The target is glutathione peroxidase from Cochliobolus heterostrophus.

Target sequence: MASATSFYEFKPKDKKGQPYDLSQLSNKVVLVVNTASKCGFTPQFEGLEKLYKDIKSKYPDDFEILGFPCNQFGGQDPGTNEEIQEFCQVNYGVSFPVLGKIDVNGSTADPAFEWLKNEKPGLMGLKRVKWNFEKFLIGRDGKVKGRWASTKKPEDLKAEIEKELSKK

Starting minibinder sequence: DPYREALRELLAEAMAPARGEKKYKGLLTKERVYELYLEMVNNYFKDSDIVLSPDFVNEVFDESYYEFKNQ

The predicted pose of the binder on its target:
Amino acid sequence: MASATSFYEFKPKDKKGQPYDLSQLSNKVVLVVNTASKCGFTPQFEGLEKLYKDIKSKYPDDFEILGFPCNQFGGQDPGTNEEIQEFCQVNYGVSFPVLGKIDVNGSTADPAFEWLKNEKPGLMGLKRVKWNFEKFLIGRDGKVKGRWASTKKPEDLKAEIEKELSKK
Amino acid sequence: DPYREALRELLAEAMAPARGEKKYKGLLTKERVYELYLEMVNNYFKDSDIVLSPDFVNEVFDESYYEFKNQ
Repeated sequence: MASATSFYEFKPKDKKGQPYDLSQLSNKVVLVVNTASKCGFTPQFEGLEKLYKDIKSKYPDDFEILGFPCNQFGGQDPGTNEEIQEFCQVNYGVSFPVLGKIDVNGSTADPAFEWLKNEKPGLMGLKRVKWNFEKFLIGRDGKVKGRWASTKKPEDLKAEIEKELSKK
Repeated sequence: DPYREALRELLAEAMAPARGEKKYKGLLTKERVYELYLEMVNNYFKDSDIVLSPDFVNEVFDESYYEFKNQ
């Protein structure tokens, strides 16, 4: 877990509580976002969906977005996995995978997120996720290539994502 | 100053609900924003060697709150 060399070694739980084997995303560029349904940043789901569709139109087999719902920031995602899935579909037409709700900080943090934080620390070198809608970019090699705070809009990541996609 | 910039970023993130979706607009008072800001500051620095004085944390809030509210 802490000794992992690649994001693809992890198996976070999907919306049904079953392992989602990230090795199926090998050689893809992956944008990882911790999400919430009741946050001032929640409209970013619209930008994420547009970005997803836009990039997939050019790179249909090489790109994925993974949403990780999390209730640790202001209690802003209190619903069940089923309620969160319905919310994303009904309000934003989300077509990328939204996984099972996790913790991202503390002793109960999801192992994949603990690894992400260790690989790419944030502001002032601190590792903790600050708020909802932080982003991590995973390159084709399964390594973390970037990390951005909540205020970074999804549409502003297109150039960085395409840069990683152009690598073989 | 990196500490001041970090605190300003946390405040901007705490204020997002006050500037977000219409259904959340107006739900957050200055006092609630302050509570969220303190929660975020405490969370972010919790396991670090960095100790920020309450006066400094409050100074940044007072300097920046109305600036961000008017954006």

Every structure and effect described here comes from computational prediction, not from measurement.

Step 1. In the binder's first helix, E13 lies against target F41, W131 and S150, forms a salt bridge with K130 and sits near the like-charged E134. In its second helix, F45 rests on target M124 and L126. Would you expect E13H+F45W to destabilise the complex?

Prediction: Yes, the complex is likely destabilised, and the starting design is kept. The variant has no reliable placement on the target. Histidine may suit its site poorly, or tryptophan may be too bulky; their effects cannot be separated.

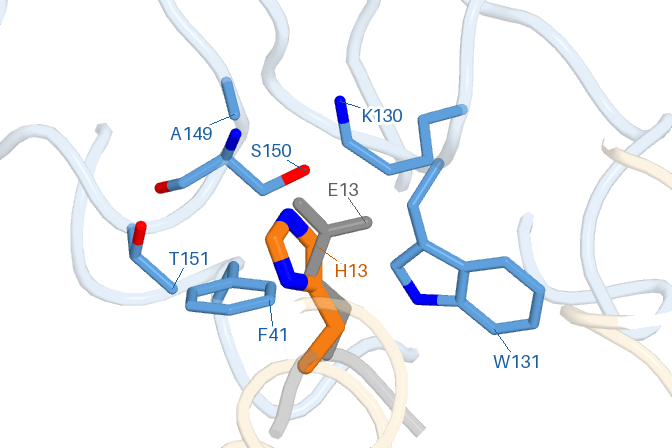
E13H beside target F41, K130, W131 and S150, with the old side chain in gray, the new one in orange and target residues in blue. Here and below, any dashes link polar atoms that lie close in one sampled model; the text follows the consensus of the predictions, so the two can differ.

Step 2. Binder loop residue D47 forms a salt bridge with target R128. Is the D47W variant a stronger or weaker binder than the starting design?

Prediction: Weaker, so the change is dropped. No clear bound arrangement emerges. A large aromatic ring may be hard to accommodate where a small acid met the arginine.

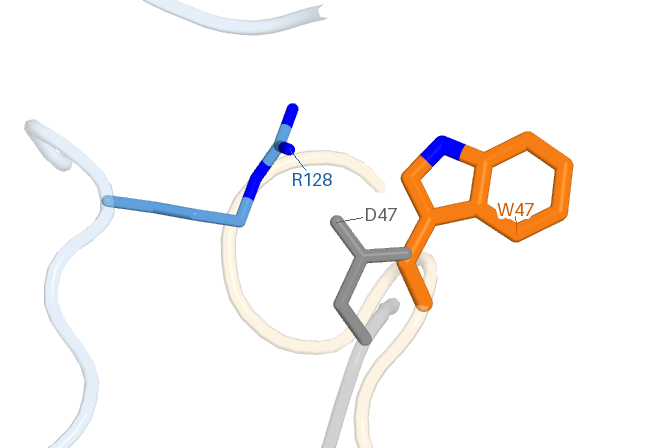
D47W beside target R128.

Step 3. Binder E9, in the first helix, touches target L123 and K130, while binder E13 pairs with that lysine and meets target F41, W131 and S150. What does E9A+E13A do to binding?

Prediction: It is expected to weaken binding, and both glutamates stay. The binder's position becomes uncertain. Shortening two neighbouring side chains probably removes too much contact surface, though either change could be responsible.

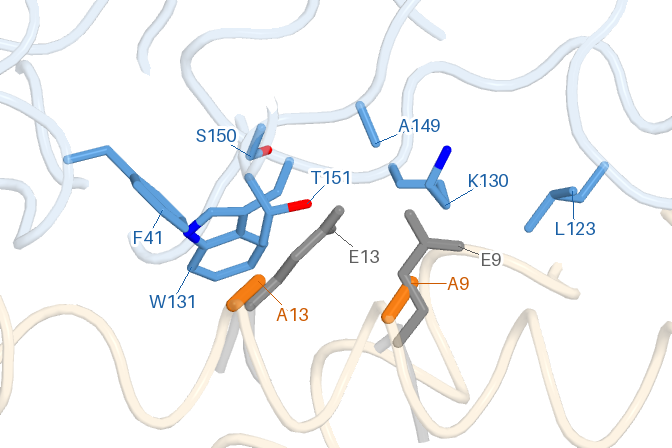
E9A+E13A with target F41, L123, K130, W131 and S150.

Step 4. Further along the binder's first helix, A16 sits against target G40 and F41, while binder G20 has no lasting contact. How would you rate A16S+G20A for binding?

Prediction: Harmful, most likely, and the pair is discarded. The complex cannot be modelled with confidence. A polar hydroxyl may be unwelcome beside the ring of target F41, but the serine is not tested alone.

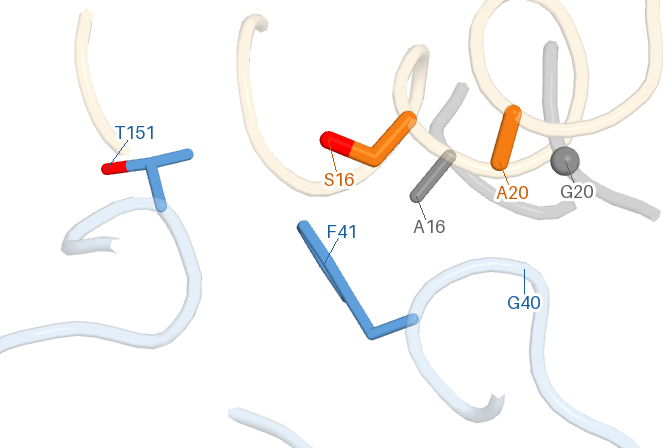
A16S+G20A with target G40, F41 and T151.

Step 5. Binder A6, early in the first helix, touches target L123 and M124; binder G20 has no steady partner. What binding outcome do you expect from A6G+G20L?

Prediction: Likely comparable to the starting design, which is retained. G6 only grazes the same target residues, while binder L20 reaches target F41 and binder Y44 gains contact with target M124. Nonpolar contact lost at one site may be recovered at the others.

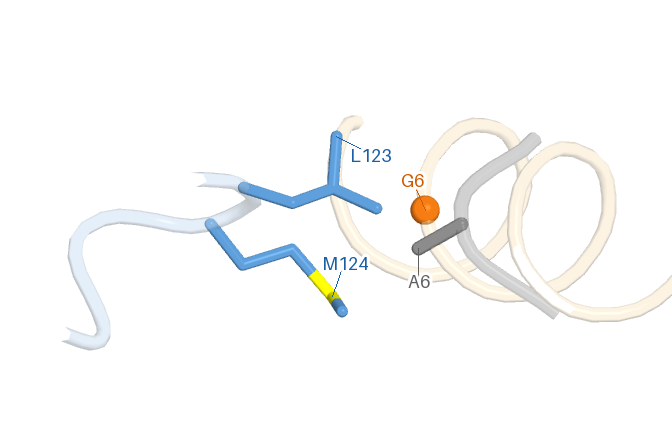
A6G beside target L123 and M124.

Step 6. Binder A16 contacts target G40 and F41, and the binder's loop residue D47 pairs with target R128. Is A16G+D47E favourable or unfavourable for binding?

Prediction: Neither; it looks neutral and is not adopted. G16 just brushes target F41, and E47 hardly meets target R128. The salt bridge therefore seems dispensable, which suggests that D47W suffers from more than its loss.

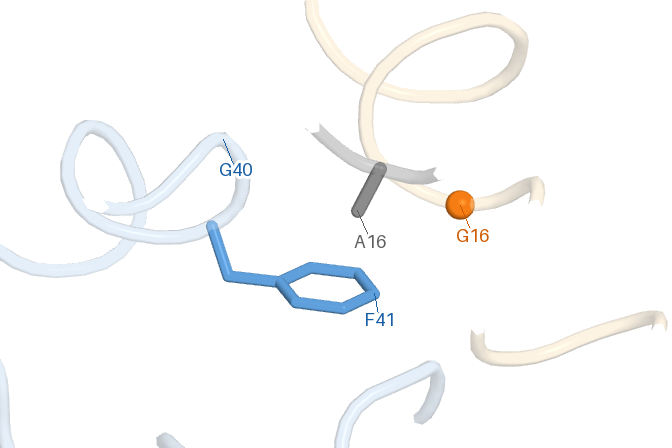
A16G beside target G40 and F41.

Step 7. M40, in the binder's second helix, leans on target W131. Would you expect M40L to destabilise the complex?

Prediction: Yes, the complex is likely less stable, so methionine stays for this step. No dependable binding geometry is found. Both residues are hydrophobic, so shape is the probable cause: leucine's forked end may fit the tryptophan less well than the flexible methionine does.

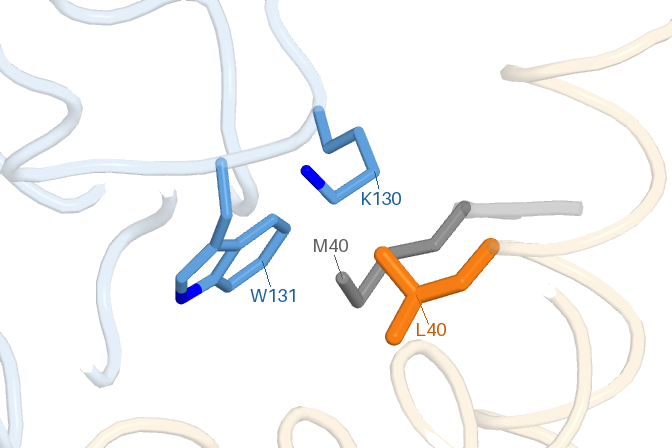
M40L beside target K130 and W131.

Step 8. Binder E39, also in the second helix, makes only glancing contact with target G74. Is the E39Q variant a stronger or weaker binder than the best design so far?

Prediction: Neither, about on par with it, and the change is left out. Q39 meets target G74 just as lightly, so the charge at this position appears to matter little.

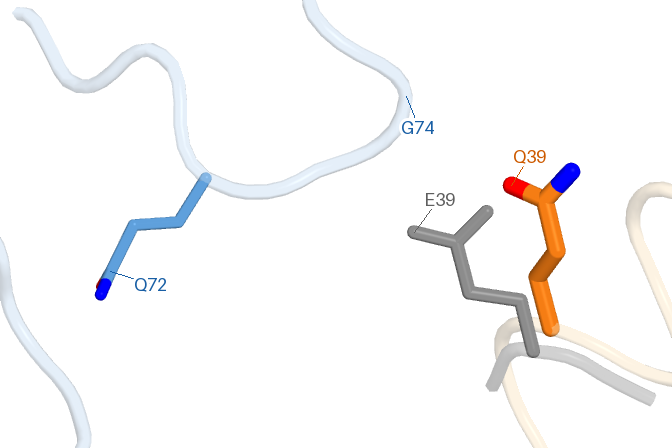
E39Q near target Q72 and G74.

Step 9. In the binder's second helix, N43 hydrogen bonds to target R128 and the backbone of V129. Binder Y44 hydrogen bonds to the backbone of target L123 and L126, and lies against both, as well as R128 and K130. What does N43R+Y44V do to binding?

Prediction: It weakens modelled binding, and neither change is kept. The variant finds no convincing position. Valine lacks tyrosine's reach and hydroxyl, and arginine brings positive charge near target R128; either could disrupt the hydrogen bonds along this target loop.

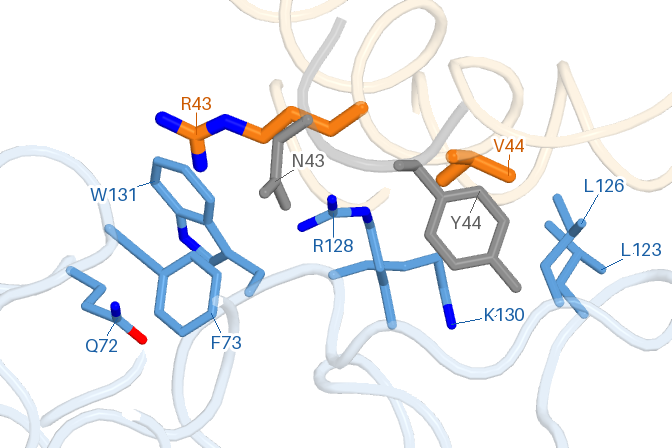
N43R+Y44V with target L123, L126, R128, K130 and W131.

Step 10. Binder E13 touches target F41, W131 and S150, with its charge close to both K130, its salt bridge partner, and E134 of the target. How would you rate E13I for binding?

Prediction: Beneficial, most likely, and by a wide margin. This becomes the best design so far. I13 nestles against target F41, K130, W131 and S150, although binder Y44 stops packing against target L123.

A branched hydrocarbon probably suits the two aromatic rings better than a carboxylate, which is costly to strip of water and may be repelled by target E134. That apparently outweighs the salt bridge. Removing the charge may not suffice, since the small alanine and more polar histidine fare poorly, though each comes with a second change.

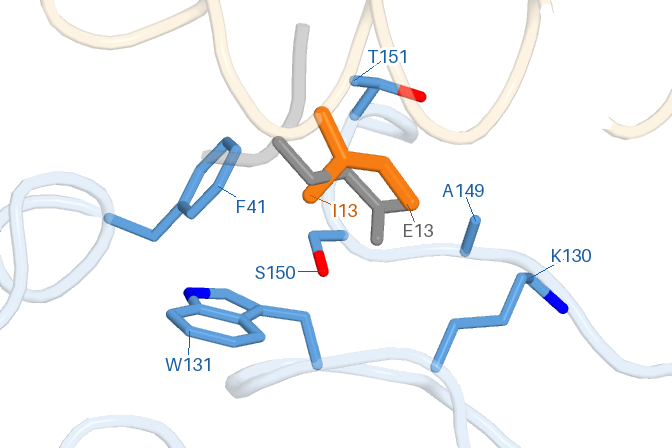
E13I among target F41, K130, W131 and S150.

Step 11. The design now carries E13I. Its F45, at the end of the second helix, covers target M124 and L126. What binding outcome do you expect from F45P?

Prediction: Likely severely impaired relative to the best design so far, so F45 remains. The bound position is unresolved. Proline removes the aromatic ring and restricts the backbone, which could also disturb the neighbouring binder residues N43 and Y44.

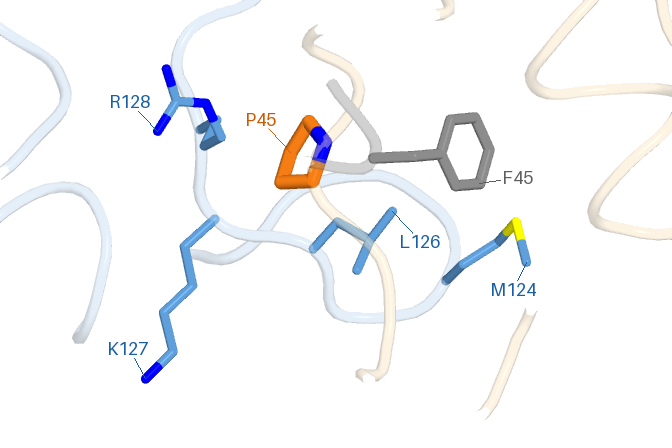
F45P laid onto the earlier design's pose, with target M124, L126, K127 and R128.

Step 12. Binder F45 again starts out against target M124 and L126. Is F45A favourable or unfavourable for binding?

Prediction: Unfavourable, and it is rejected. A45 scarcely reaches target L126. Binder E9 and Y44 pick up contacts with target A149 and M124, respectively, but binder P17 loses target F41, binder E39 loses target W131, and binder N43 loses its hydrogen bond to target V129. Because alanine is comfortable in a helix, the result suggests that the large hydrophobic side chain itself helps seat the binder.

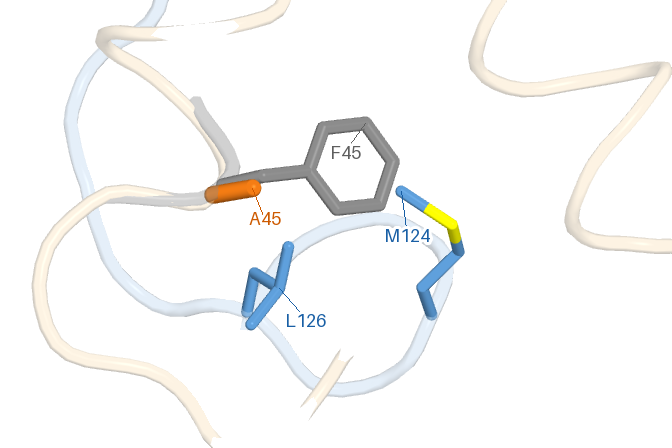
F45A beside target M124 and L126.

Step 13. Binder Y44 hydrogen bonds to the backbone of target L123 and L126 and lies along L126, R128 and K130. Would you expect Y44N to destabilise the complex?

Prediction: Yes, it is likely greatly destabilised, and tyrosine is retained. No trustworthy arrangement of the two proteins results. Asparagine can form hydrogen bonds, but it is probably too short to reach the same backbone and cannot replace the ring's broad surface.

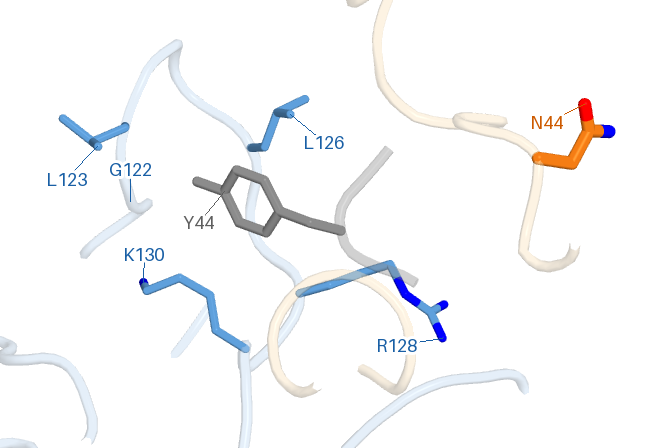
Y44N laid onto the earlier design's pose, with target L123, L126, R128 and K130.

Step 14. Y3, near the start of the binder's first helix, touches target M124. Is the Y3E variant a stronger or weaker binder than the best design so far?

Prediction: Neither; the two are about level, and the change is not carried forward. E3 still meets target M124, which binder I50 now touches too. An aromatic ring seems unnecessary at position 3.

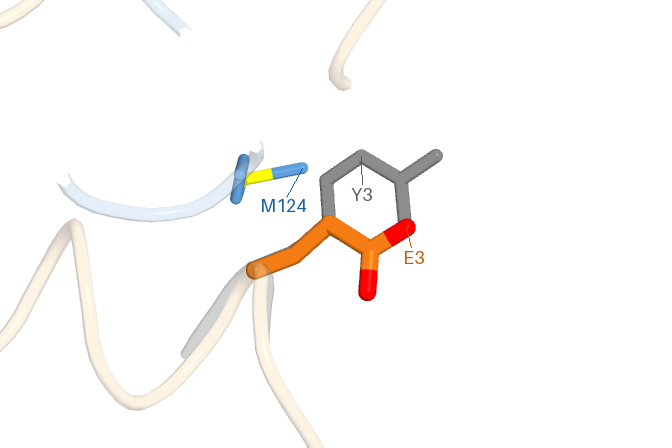
Y3E beside target M124.

Step 15. Toward the other end of that helix, binder Y24 rests against target G40 and P43. What does Y24S do to binding?

Prediction: Nothing notable; computed binding holds steady, and Y24 stays. S24 has no persistent target contact, while binder E5 gains one with target L123 and binder E9 with target A149. Either the tyrosine contributes little or the new contacts make up for it.

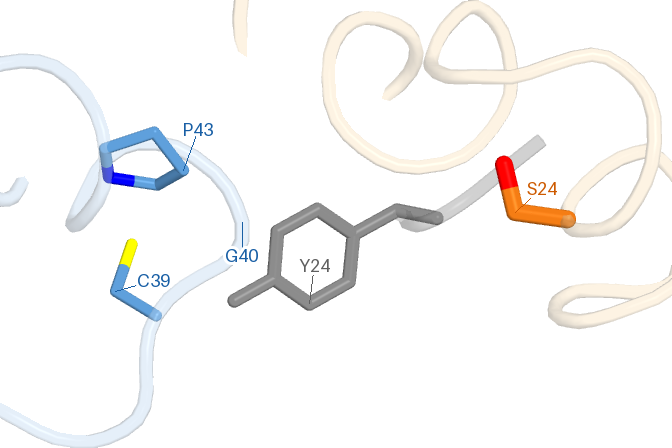
Y24S near target C39, G40 and P43.

Step 16. Binder Y3 contacts target M124 from the first helix, and binder M40 contacts target W131 from the second. How would you rate Y3K+M40I for binding?

Prediction: Beneficial, most likely, and both changes join E13I in the best design so far. K3 and I40 keep the same partners. Binder L10 and Y44 gain packing against target L123, and binder S48 against target L126, while binder E9 loses target K130.

Isoleucine branches closer to the backbone than leucine, which might let it settle against the tryptophan in a way that M40L does not. However, neither change is tested alone, and M40L is tried without E13I, so the gain belongs to the pair.

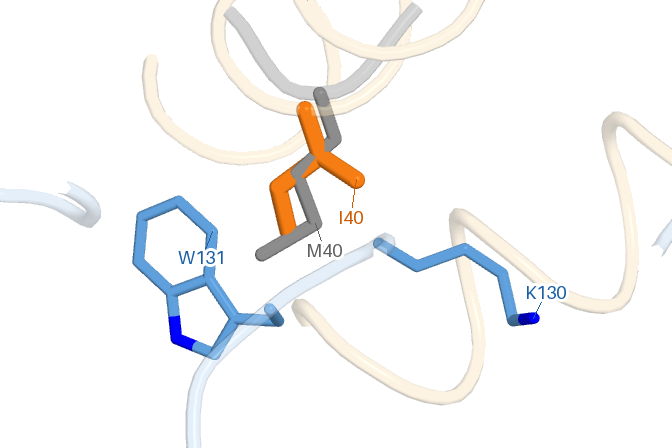
M40I beside target K130 and W131.

Step 17. P2, at the beginning of the binder's first helix, touches target M124. What binding outcome do you expect from P2M?

Prediction: Likely comparable to the best design so far, which stands. M2 meets the same target methionine and finds no further partner, so the longer side chain seems to add little.

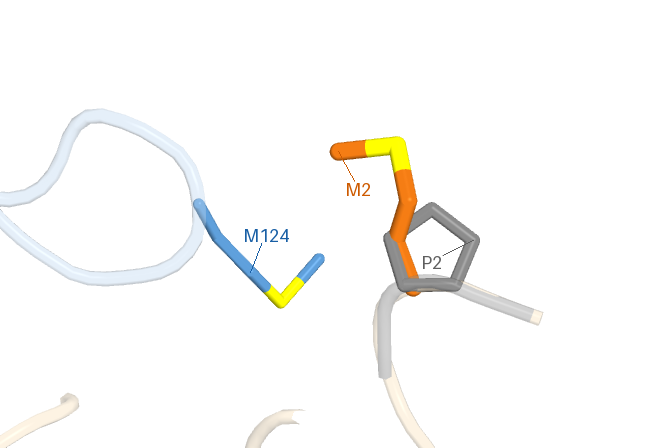
P2M beside target M124.

Step 18. Binder E21, in the first helix, only skims target P43. Is E21F favourable or unfavourable for binding?

Prediction: Neither; it appears neutral, and glutamate is kept. F21 lies against target F41 and P43. The contacts do not explain why this extra hydrophobic packing brings no benefit.

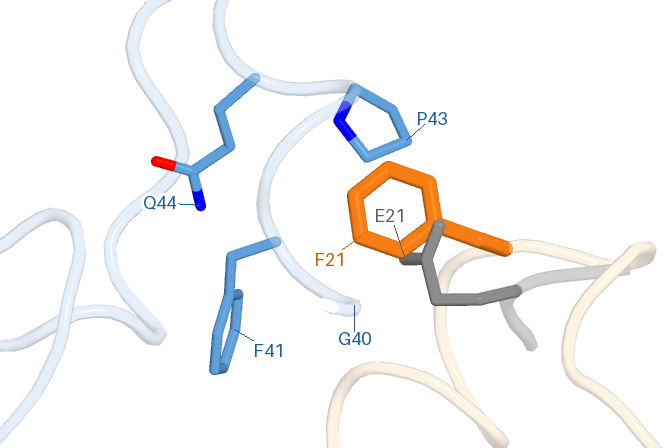
E21F with target G40, F41, P43 and Q44.

Step 19. P17 sits within the binder's first helix and touches target G40. Would you expect P17E to destabilise the complex?

Prediction: No, the complex is likely stabilised by a large margin, and the change is adopted. E17 fits against target C39, F41 and W131, and hydrogen bonds to target Q76, W131 and the backbone of G40. Glutamate's carbon chain can lie against nonpolar groups while its carboxylate accepts hydrogen bonds, which probably suits this mixed site. Replacing proline may also make the helix more regular.

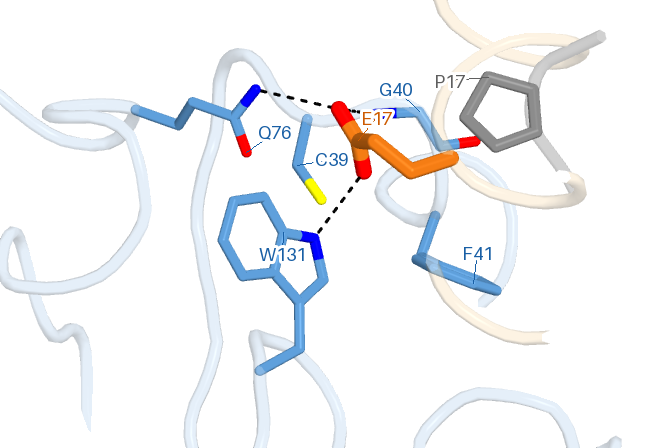
P17E among target C39, G40, F41, Q76 and W131.

The best design overall carries Y3K+E13I+P17E+M40I. It is predicted to bind far better than the starting design, with a confidently modelled interface.

Final sequence: DPKREALRELLAIAMAEARGEKKYKGLLTKERVYELYLEIVNNYFKDSDIVLSPDFVNEVFDESYYEFKNQ

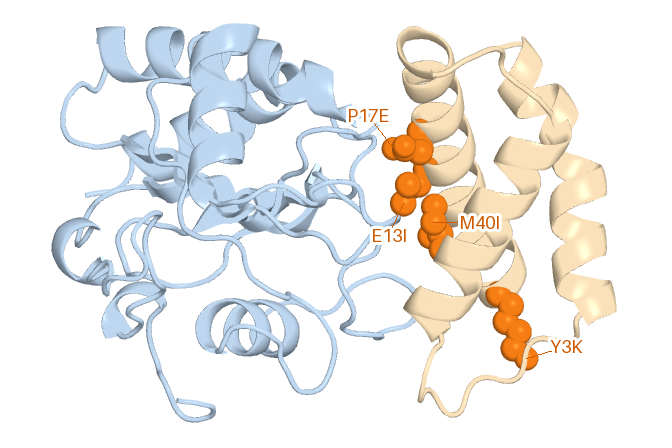
The whole final complex, with the target in pale blue, the binder in pale orange and the side chains of Y3K+E13I+P17E+M40I as orange spheres.

The predictions favour a binder that engages two patches made largely of target loops. Around target F41 and W131, they favour a branched hydrophobic residue at binder position 13, even at the cost of a salt bridge, and a glutamate at 17 that reaches the hydrogen bond donors of target G40, Q76 and W131. Binder position 40 appears sensitive to hydrophobic shape: isoleucine does well alongside K3 and I13, whereas leucine does poorly in the starting design.

Along the target loop from L123 to K130, they favour tyrosine at binder position 44, for both packing and backbone hydrogen bonds, and phenylalanine at 45 against target M124 and L126. Binder N43 adds hydrogen bonds here, though its separate contribution is untested.

Binder positions 2, 3, 21, 24 and 39 tolerate the single changes tried without a predicted gain. The changes to avoid are shrinking 44 or 45, proline at 45 and tryptophan at 47. Less certainly, since they are tested only in pairs, the predictions also argue against alanine or histidine at 13 and serine at 16.